# A nanobody against a bacterial DUF1844 protein

An aspartate stands on one helix of this bacterial DUF1844 domain-containing protein, offering a hydrogen bond beside a patch of leucines. The site around it spans neighbouring helices and their flanking loops.

Target sequence: MTEKDSPVSIDFSTFAVSLGSAALMGLGLAKNPATGNFEKNLDSAKLHIDLLTMLKEKTKGNLTKEEEELLNALLYDTKMRYVEVVKGESKEETKAK

Starting nanobody: DVQLVESGGGLVQAGGSLGLSCAASGTTLIYAQVGWYRQAPGKQREMVATSLGTVKIKYADSAKGRFTISRDNAKNTVYLQMNSLKPEDTAVYYCNYVEFVPGQPSLNYWGQGTQVTVSS

In silico complex, binder last:
């Protein structure tokens, strides 16, 4: 049985992860924890990927090595998943002849 | 709902090794902070290791060089490899997940724990 505990402190890394999580929710790959439901919305997914991209540009030269590696990993992974989800939808549309 | 199930605990001799695992369901591990905590009798629960994404890893001083946290996102599972165990490592070990979502408080999940006993 799970229960809530002490809050984790907010820093750059946890903020970046939160944007990545929201992108996954928009891709339909994670549940919204407030509702417990999958709520796919590709516009929202792209918005959050664009926010991560903006963060990378605005923080250039100002991140620790660990922070930079995390942000780059989030961008790579969310973009790859975005492409996979979009490709899967195109494939589904083609089959619906 | 999120469910966390620890396994791999047991009795081990000092100097030995033990691998713990925590299987998660109801969530996706990829971006969660994952961690291992422990609580010895009469003591406060303490951090042993945490991992945010695959690159931001922290260890308690008592664990550095001996313990390794890792994860397998395909299996939705997090691991703690414990080497060079000491009697003072005896505790209940808990798996922890933290989800971060913009505009919401972080959500913190705990497993039931698995007992690790290190005999001298």
């Amino acid at each position: 049985m799970t229960e809530k505990d002490s809050p984790v402190s907010i820093d750059f890394s946890t903020f970046a992860v939160s944007l990545g999580s929201a992108a996954l929710m928009g891709l339909g790959l994670a549940k919204n924890p407030a509702t417990g439901n999958f709520e796919k919305n590709l516009d929202s997914a792209k918005l959050h990927i664009d926010l991560l991209t903006m963060l990378k540009e605005k923080t250039k030269g100002n991140l620790t090595k660990e922070e930079e590696e995390l942000l780059n990993a989030l961008l790579y992974d969310t973009k790859m998943r975005y492409v996979e989800v979009v490709k899967g939808e195109s494939k589904e549309e083609t089959k619906a002849k | 709902d999120v469910q966390l199930v620890e396994s791999g605990g047991g009795l081990v001799q000092a100097g030995g090794s033990l691998g713990l695992s925590c299987a998660a369901s109801g969530t996706t591990l990829i971006y969660a902070q994952v961690g291992w905590y422990r609580q010895a009798p009469g003591k406060q629960r303490e951090m042993v290791a945490t991992s945010l994404g695959t690159v931001k890893i922290k260890y308690a001083d008592s664990a550095k060089g001996r313990f390794t946290i890792s994860r397998d996102n395909a299996k939705n599972t997090v691991y703690l490899q414990m080497n060079s165990l000491k009697p003072e490592d005896t505790a209940v070990y808990y798996c922890n997940y933290v989800e971060f979502v913009p505009g919401q408080p972080s959500l913190n999940y705990w497993g039931q724990g698995t007992q690790v006993t290190v005999s001298s």

Nothing here rests on measurement: every structure and every effect on binding is computed. Residues are numbered sequentially along each chain, not by an antibody scheme.

In the starting binder, Tyr31 of CDR1 hydrogen-bonds to that aspartate, target Asp77. CDR2 lies against target Ser13, Val17 and Leu70, while CDR3 stretches from target Val8 across a helix to target Pro33.

## CDR1 and the helical face

Round 1 puts phenylalanine in place of Tyr31, arginine in place of Lys56 and glycine in place of Phe100. Besides its hydrogen bond, Tyr31 rests against target Gly20, Leu24, Leu74, Asp77 and Thr78. Lys56 bonds to target Ser13, and Phe100 covers target Val8, Thr14, Val17 and Ser18. Predicted affinity falls sharply, and the starting design stays. No reliable binding arrangement emerges, plausibly because a bonding hydroxyl and an entire ring disappear together.

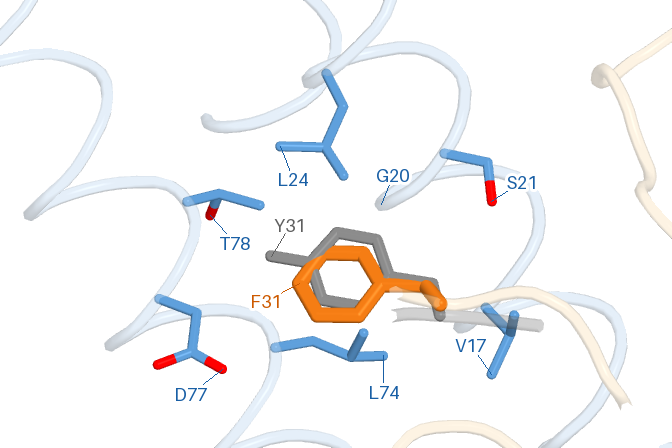
Phenylalanine (orange) in place of Tyr31 (gray), with target Leu24, Leu74 and Asp77 in blue. Throughout, dashed lines are the polar contacts of just the one model drawn; some don't hold up in repeat predictions, and the text doesn't count them.

Round 2 tries proline in place of Ile30, which touches target Leu24, and leucine in place of Gly53, which grazes target Leu70. Predicted affinity rises, and both mutations are carried forward. Pro30 keeps the contact with target Leu24, and Leu53 reaches target Leu74. Binder Lys56 loses its bond to target Ser13 but meets target Glu66. Newly buried hydrophobic surface may explain the gain, as may a stiffer loop.

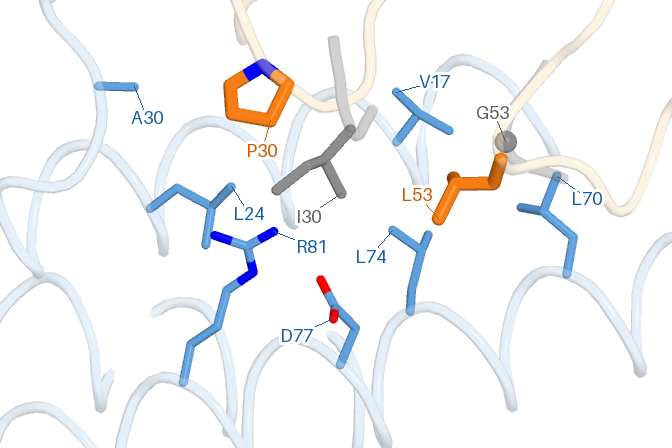
Proline in place of Ile30 and leucine in place of Gly53, with target Leu24, Leu70 and Leu74.

Round 3 brings serine in place of Tyr31, isoleucine in place of Leu53 and tryptophan in place of Tyr109. Tyr31 and Leu53 share target Leu74, while Tyr109 has no lasting partner. The variant is predicted to bind much more weakly than the best design so far and is dropped. Its placement is uncertain, but serine is probably too short to replace the tyrosine.

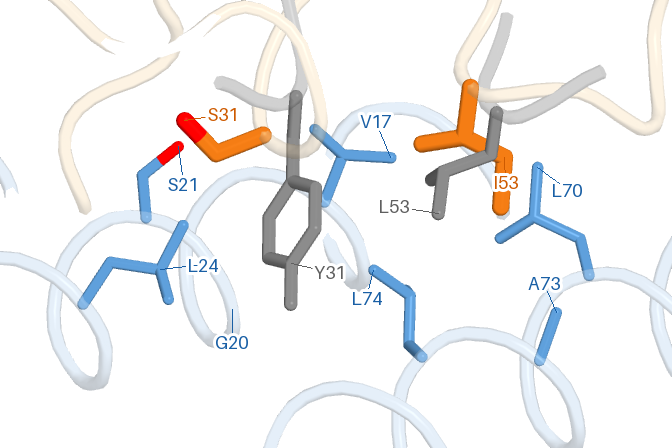
Serine in place of Tyr31 and isoleucine in place of Leu53, with target Leu24, Leu70 and Leu74.

Round 4 tests serine in place of Asn108, which skims target Asp5, Ser6 and Val8. Predicted affinity is essentially unchanged, and asparagine stays. The serine makes no persistent contact, suggesting that those glancing touches contribute little.

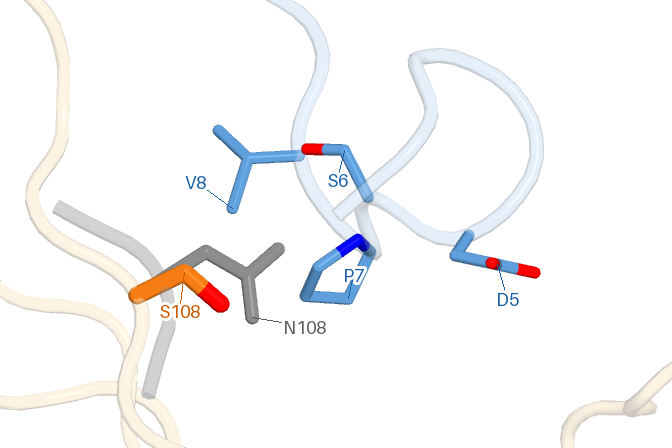
Serine in place of Asn108, with target Asp5, Ser6, Pro7 and Val8.

Round 5 pairs threonine in place of Tyr31, the partner of target Asp77, with aspartate in place of the peripheral Asn108. Predicted affinity decreases, and neither is kept. Thr31 touches target Val17 and bonds to target Ser21, while Asp108 only brushes target Ser6. Since position 108 tolerates serine, losing the tyrosine's contacts is the likelier cause, though the added charge may matter.

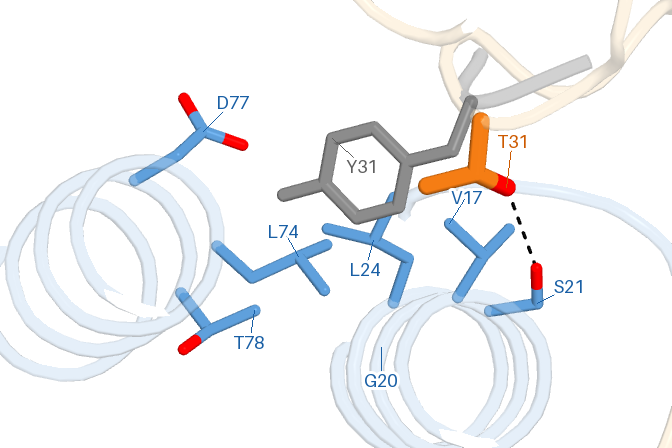
Threonine in place of Tyr31, with target Val17, Ser21 and Asp77.

Round 6 puts asparagine in place of the binder's Leu29, which sits loosely near target Ser21, Met25, Ala30, Lys31 and Pro33. This single mutation is predicted to boost binding and is retained. Asn29 hydrogen-bonds to target Ser21. A short amide paired with a hydroxyl apparently suits this spot better than a poorly seated hydrocarbon.

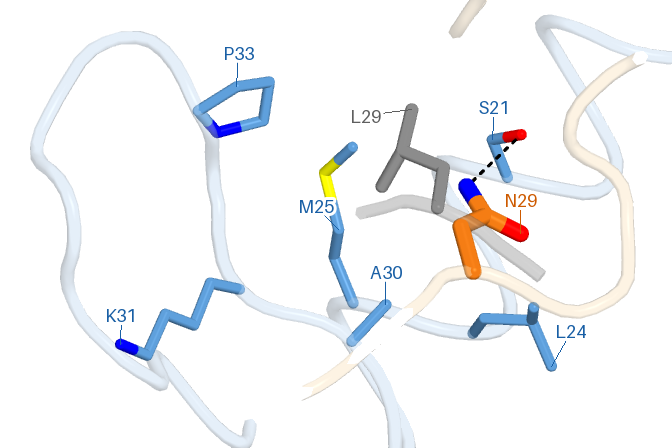
Asparagine in place of binder Leu29, with target Ser21, Met25 and Ala30.

## Polar contacts around the helices

Round 7 combines serine in place of Asn29, lysine in place of Leu52 and alanine in place of Ile57. Asn29 bonds to target Ser21, Leu52 lies on target Val17 and Leu70, and Ile57 grazes target Glu66. Predicted affinity falls steeply, and the set is discarded. The binder shifts, leaving Ser29 and Lys52 with faint contacts and Ala57 with no steady one. Binder Lys56 also loses the salt bridge to target Asp11 that it has in the best design so far. Losing the bond at position 29 and bringing a charge to a hydrophobic patch could both contribute.

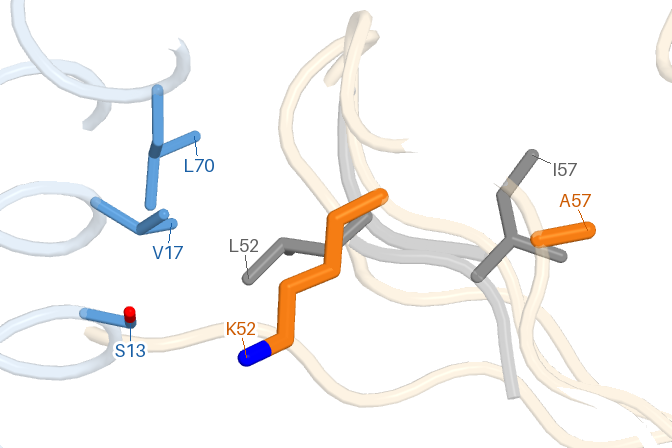
Lysine in place of Leu52 and alanine in place of Ile57, with target Ser13, Val17 and Leu70.

Round 8 introduces alanine in place of Asn29, glutamine in place of Tyr31 and threonine in place of Phe100. At this stage Asn29 and the Phe100 backbone bond to target Ser21, the Phe100 ring covers target Thr14 and Ser18, and Tyr31 bonds to target Asp77 and the backbone of target Thr78. The mutations are predicted to diminish binding greatly and are left behind. No dependable complex is modelled, perhaps because both aromatic rings are gone.

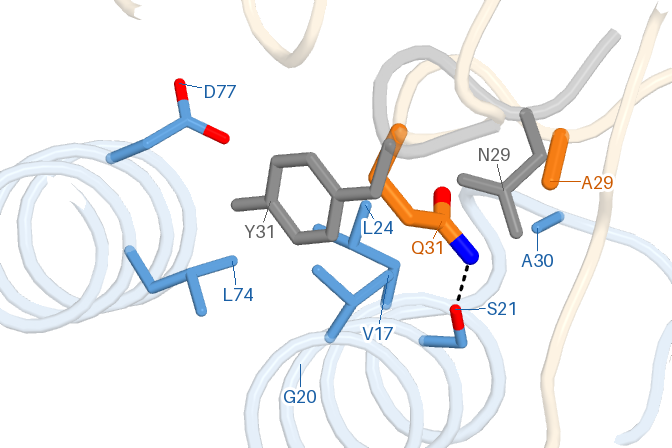
Glutamine in place of Tyr31 and alanine in place of Asn29, with target Ser21, Leu24 and Asp77.

Round 9 has leucine in place of Thr28, glutamine in place of Asn29 and tyrosine in place of Lys56. Thr28 brushes the target's Leu29, Asn29 bonds to target Ser21, and Lys56 meets target Asp11 and Glu66. The variant is predicted to bind more weakly and is not kept. Tyr56 bonds to target Ser13 and lies against target Glu66 and Leu70, but the binder shifts and Leu28 finds no partner. The new contacts may not repay the lost salt bridge and the bond that the longer Gln29 fails to make.

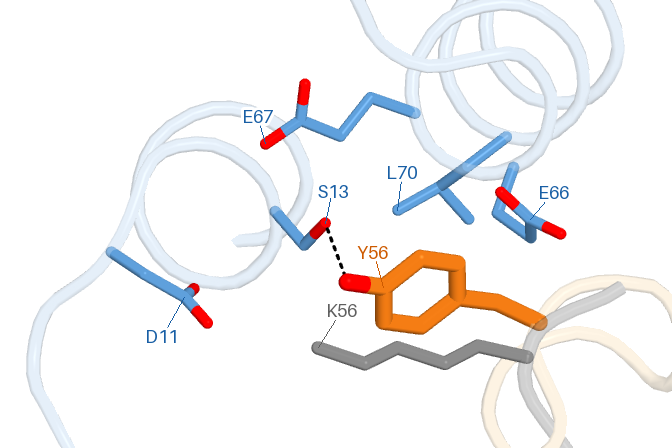
Tyrosine in place of Lys56, with target Asp11, Ser13, Glu66 and Leu70.

Round 10 puts glutamine in place of Pro30, methionine in place of Ile57 and glutamine in place of Phe100. Pro30 touches target Leu24, Ile57 skims target Glu66, and Phe100 covers target Thr14 and Ser18. Predicted affinity decreases markedly, and the mutations are dropped. Gln30 bonds to target Arg81, Met57 remains marginal, and Gln100 keeps only target Ser18. Despite fresh contacts with target Pro7 and Val8, the missing ring probably leaves the helix poorly covered.

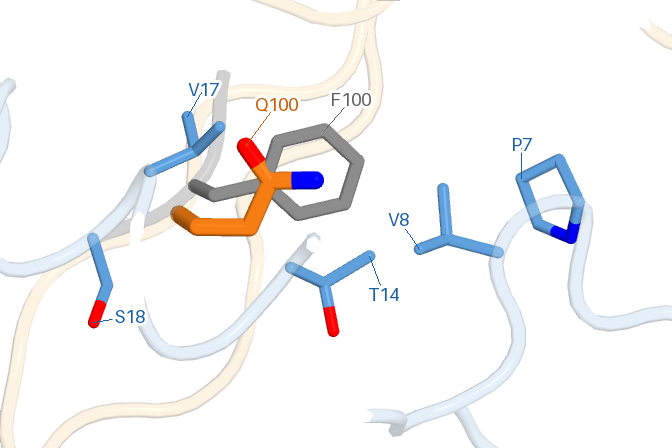
Glutamine in place of Phe100, with target Val8, Thr14, Val17 and Ser18.

Round 11 tries serine in place of Pro30 and valine in place of Leu107, which touch target Leu24 and Pro33 respectively. Predicted affinity holds about level, and the best design so far stands. Ser30 bonds to target Arg81, Val107 keeps target Pro33, and binder Asp1 gains a salt bridge to target Lys31. Position 30 seems able to accept a polar residue, which points further toward Phe100 as the costly loss in round 10.

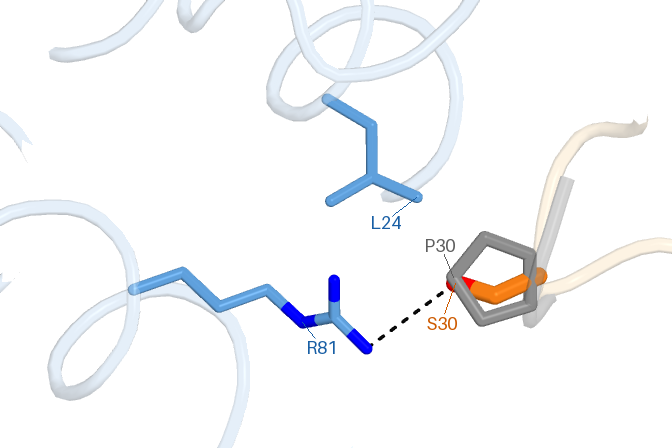
Serine in place of Pro30, with target Leu24 and Arg81.

## CDR3 and the target's loops

Round 12 brings tyrosine in place of Phe100, leucine in place of Val101 and proline in place of Leu107. Phe100 lies on target Thr14 and Ser18, Val101 on target Met25 and Pro33, and Leu107 on that same proline. Predicted affinity increases, and all three are carried forward. Tyr100 bonds to the backbone of target Pro7 and Ser9 while covering target Val8, Thr14, Val17 and Ser18. Binder Gln33, Asn96 and Val98 also engage target Pro7. Leu101 and Pro107 inherit the same partners, so the new hydroxyl is a likely contributor, although it is not tested alone.

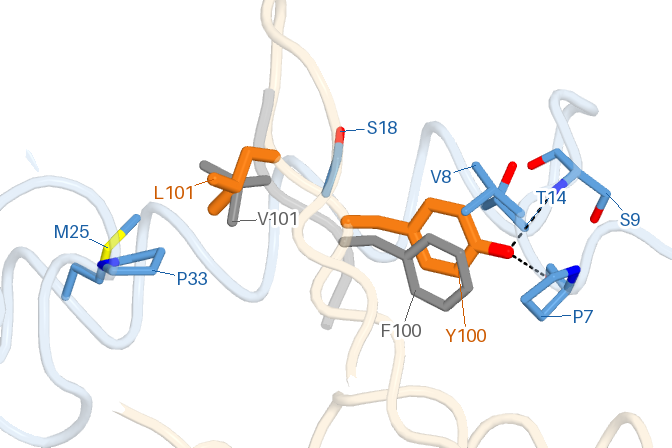
Tyrosine in place of Phe100 and leucine in place of Val101, with target Pro7, Ser9, Met25 and Pro33.

Round 13 tests asparagine in place of Thr28, now bonded to the backbone of target Leu29, and isoleucine in place of Leu52, which touches target Ser13, Val17 and Leu70. Predicted binding is much the same, and the pair is not adopted. Asn28 loses the bond, Ile52 keeps only target Val17, and binder Lys56 settles against target Ser13. The lost contacts appear dispensable or compensated.

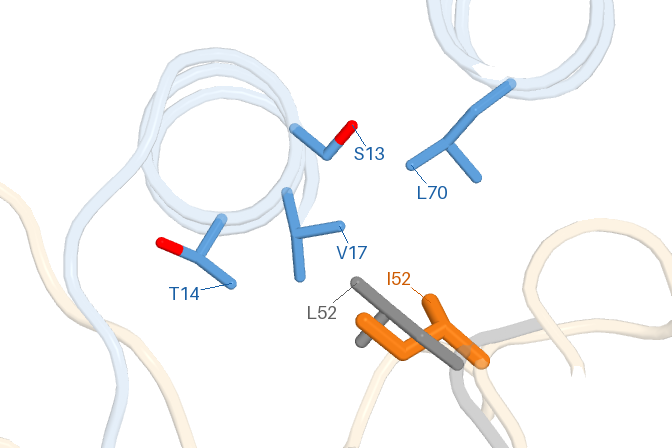
Isoleucine in place of Leu52, with target Ser13, Val17 and Leu70.

Round 14 puts glycine in place of Gln33, asparagine in place of Tyr100 and leucine in place of Pro107. Gln33 and Tyr100 both bond to the backbone of target Pro7, and Pro107 touches target Pro33. Predicted affinity falls, and the variant is set aside. Leu107 preserves its contact, but Gly33 has none and Asn100 reaches only target Ser18. A looser hold on the target's N-terminal loop is the probable cost.

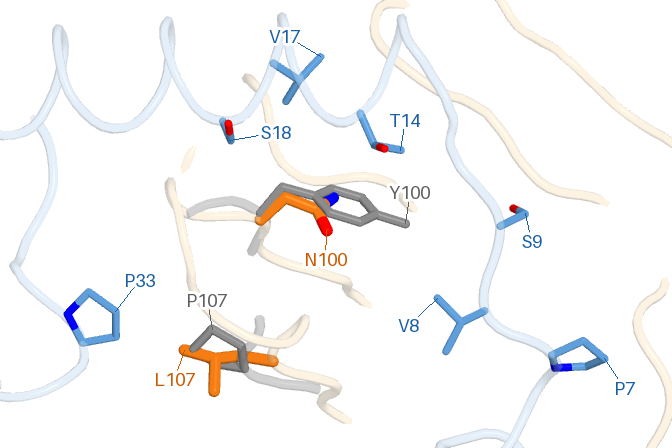
Asparagine in place of Tyr100 and leucine in place of Pro107, with target Pro7, Ser18 and Pro33.

## The flanks of CDR2 and CDR3

Round 15 combines lysine in place of Val55, phenylalanine in place of Asn96 and leucine in place of Pro102. Val55 rests on target Glu69 and Leu70, Asn96 on target Pro7, and Pro102 on target Ser18 and Ala22. The combination is predicted to diminish binding and is dropped. Lys55 and Phe96 keep the old contacts, the lysine adding target Ala73, while Leu102 moves to target Leu19. Binder Thr28 and Gln33 lose their bonds to the target backbone, but the contacts do not single out a responsible mutation.

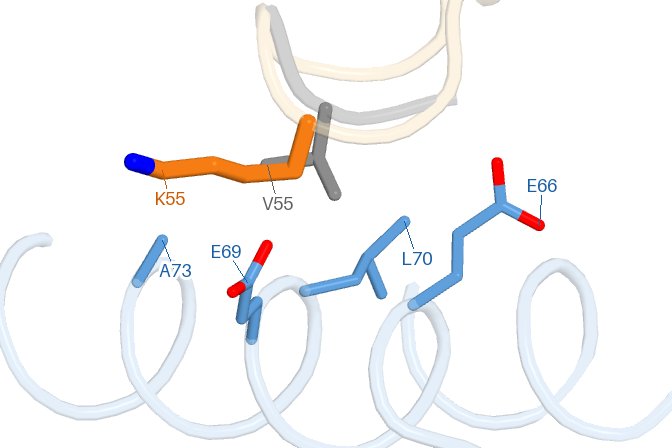
Lysine in place of Val55, with target Glu69, Leu70 and Ala73.

Round 16 has asparagine in place of Thr28, isoleucine in place of Leu52 and isoleucine in place of Glu99. Thr28 bonds to target Leu29, Leu52 touches target Ser13, Val17 and Leu70, and Glu99 grazes target Pro33. The variant is predicted to bind more tightly, and all three are kept. Ile99 rests against target Pro33, and binder Lys56 gains a salt bridge with target Glu66. Asn28 and Ile52 behave as in round 13, where the pair is neutral, so the gain in this setting traces to Ile99. A nonpolar side chain presumably suits the proline ring better than a carboxylate does.

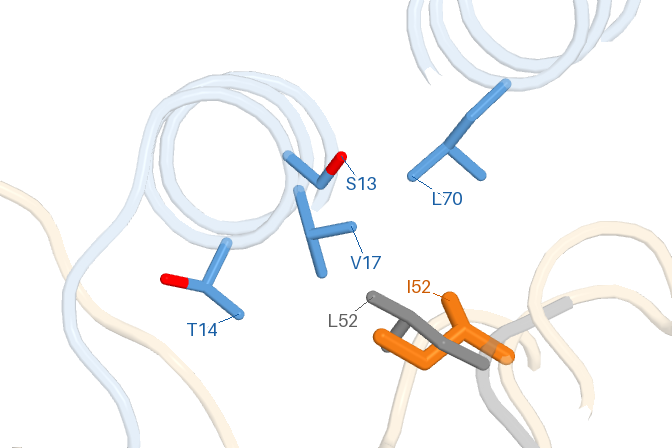
Isoleucine in place of Leu52, with target Ser13, Thr14, Val17 and Leu70.

Round 17 tries serine in place of Pro102, which sits on target Ser18 and Ala22, and tryptophan in place of Ser106, which skims target Val8. Predicted affinity falls sharply, and neither is kept. Trp106 reaches target Val8 and Ile10, but binder Asn108 loses that valine, and Ser102 scarcely meets target Ser18. The proline's fit and rigidity may be missed, or the bulky indole may crowd its neighbours.

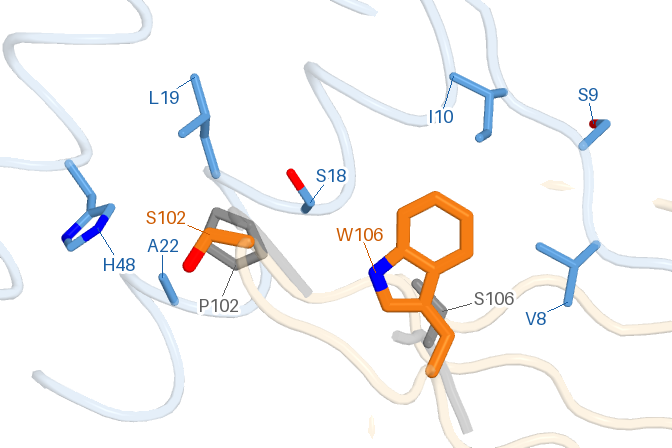
Serine in place of Pro102 and tryptophan in place of Ser106, with target Val8, Ile10, Ser18 and Ala22.

## The interface as a whole

The best design overall comes from round 16 and includes the mutations of rounds 2, 6 and 12. It is predicted to bind far more tightly than the starting nanobody, and its interface is modelled with confidence.

Final nanobody: DVQLVESGGGLVQAGGSLGLSCAASGTNNPYAQVGWYRQAPGKQREMVATSILTVKIKYADSAKGRFTISRDNAKNTVYLQMNSLKPEDTAVYYCNYVIYLPGQPSPNYWGQGTQVTVSS

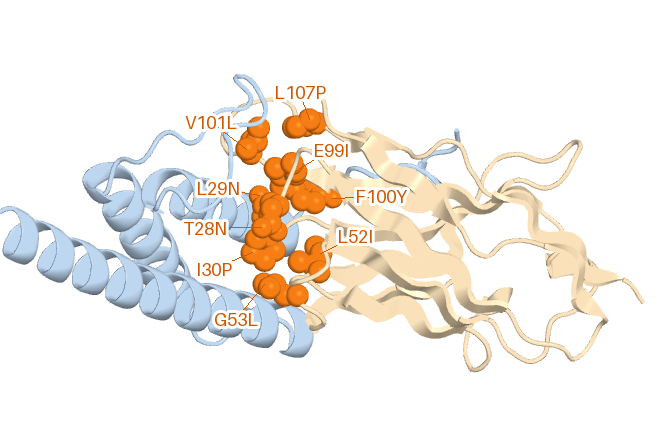
The final complex, with the target pale blue, the binder pale orange and side chains that differ from the start as orange spheres.

The predictions favor tyrosines at binder positions 31 and 100, each joining a broad ring to a bonding hydroxyl. Tyr31 lies against target Leu24 and Leu74 and reaches target Asp77, while Tyr100 covers the helix around target Val17 and holds the backbone of the N-terminal loop. The best isolated gains come from a short amide at binder position 29, facing target Ser21, and a hydrophobic side chain at 99, facing target Pro33.

Around these, the favored binder has aliphatic residues at 52, 53 and 55 against target Val17, Leu70 and Leu74, lysine at 56 near the target's carboxylates, glutamine at 33 for the backbone of target Pro7, and proline at 102 against target Ser18 and Ala22. These preferences are less certain because they come from combined mutations. Binder positions 28, 30, 107 and 108 appear more tolerant.

The predictions disfavor designs that give up either aromatic ring, put lysine on the hydrophobic face of CDR2 or replace Pro102, even when new contacts appear elsewhere.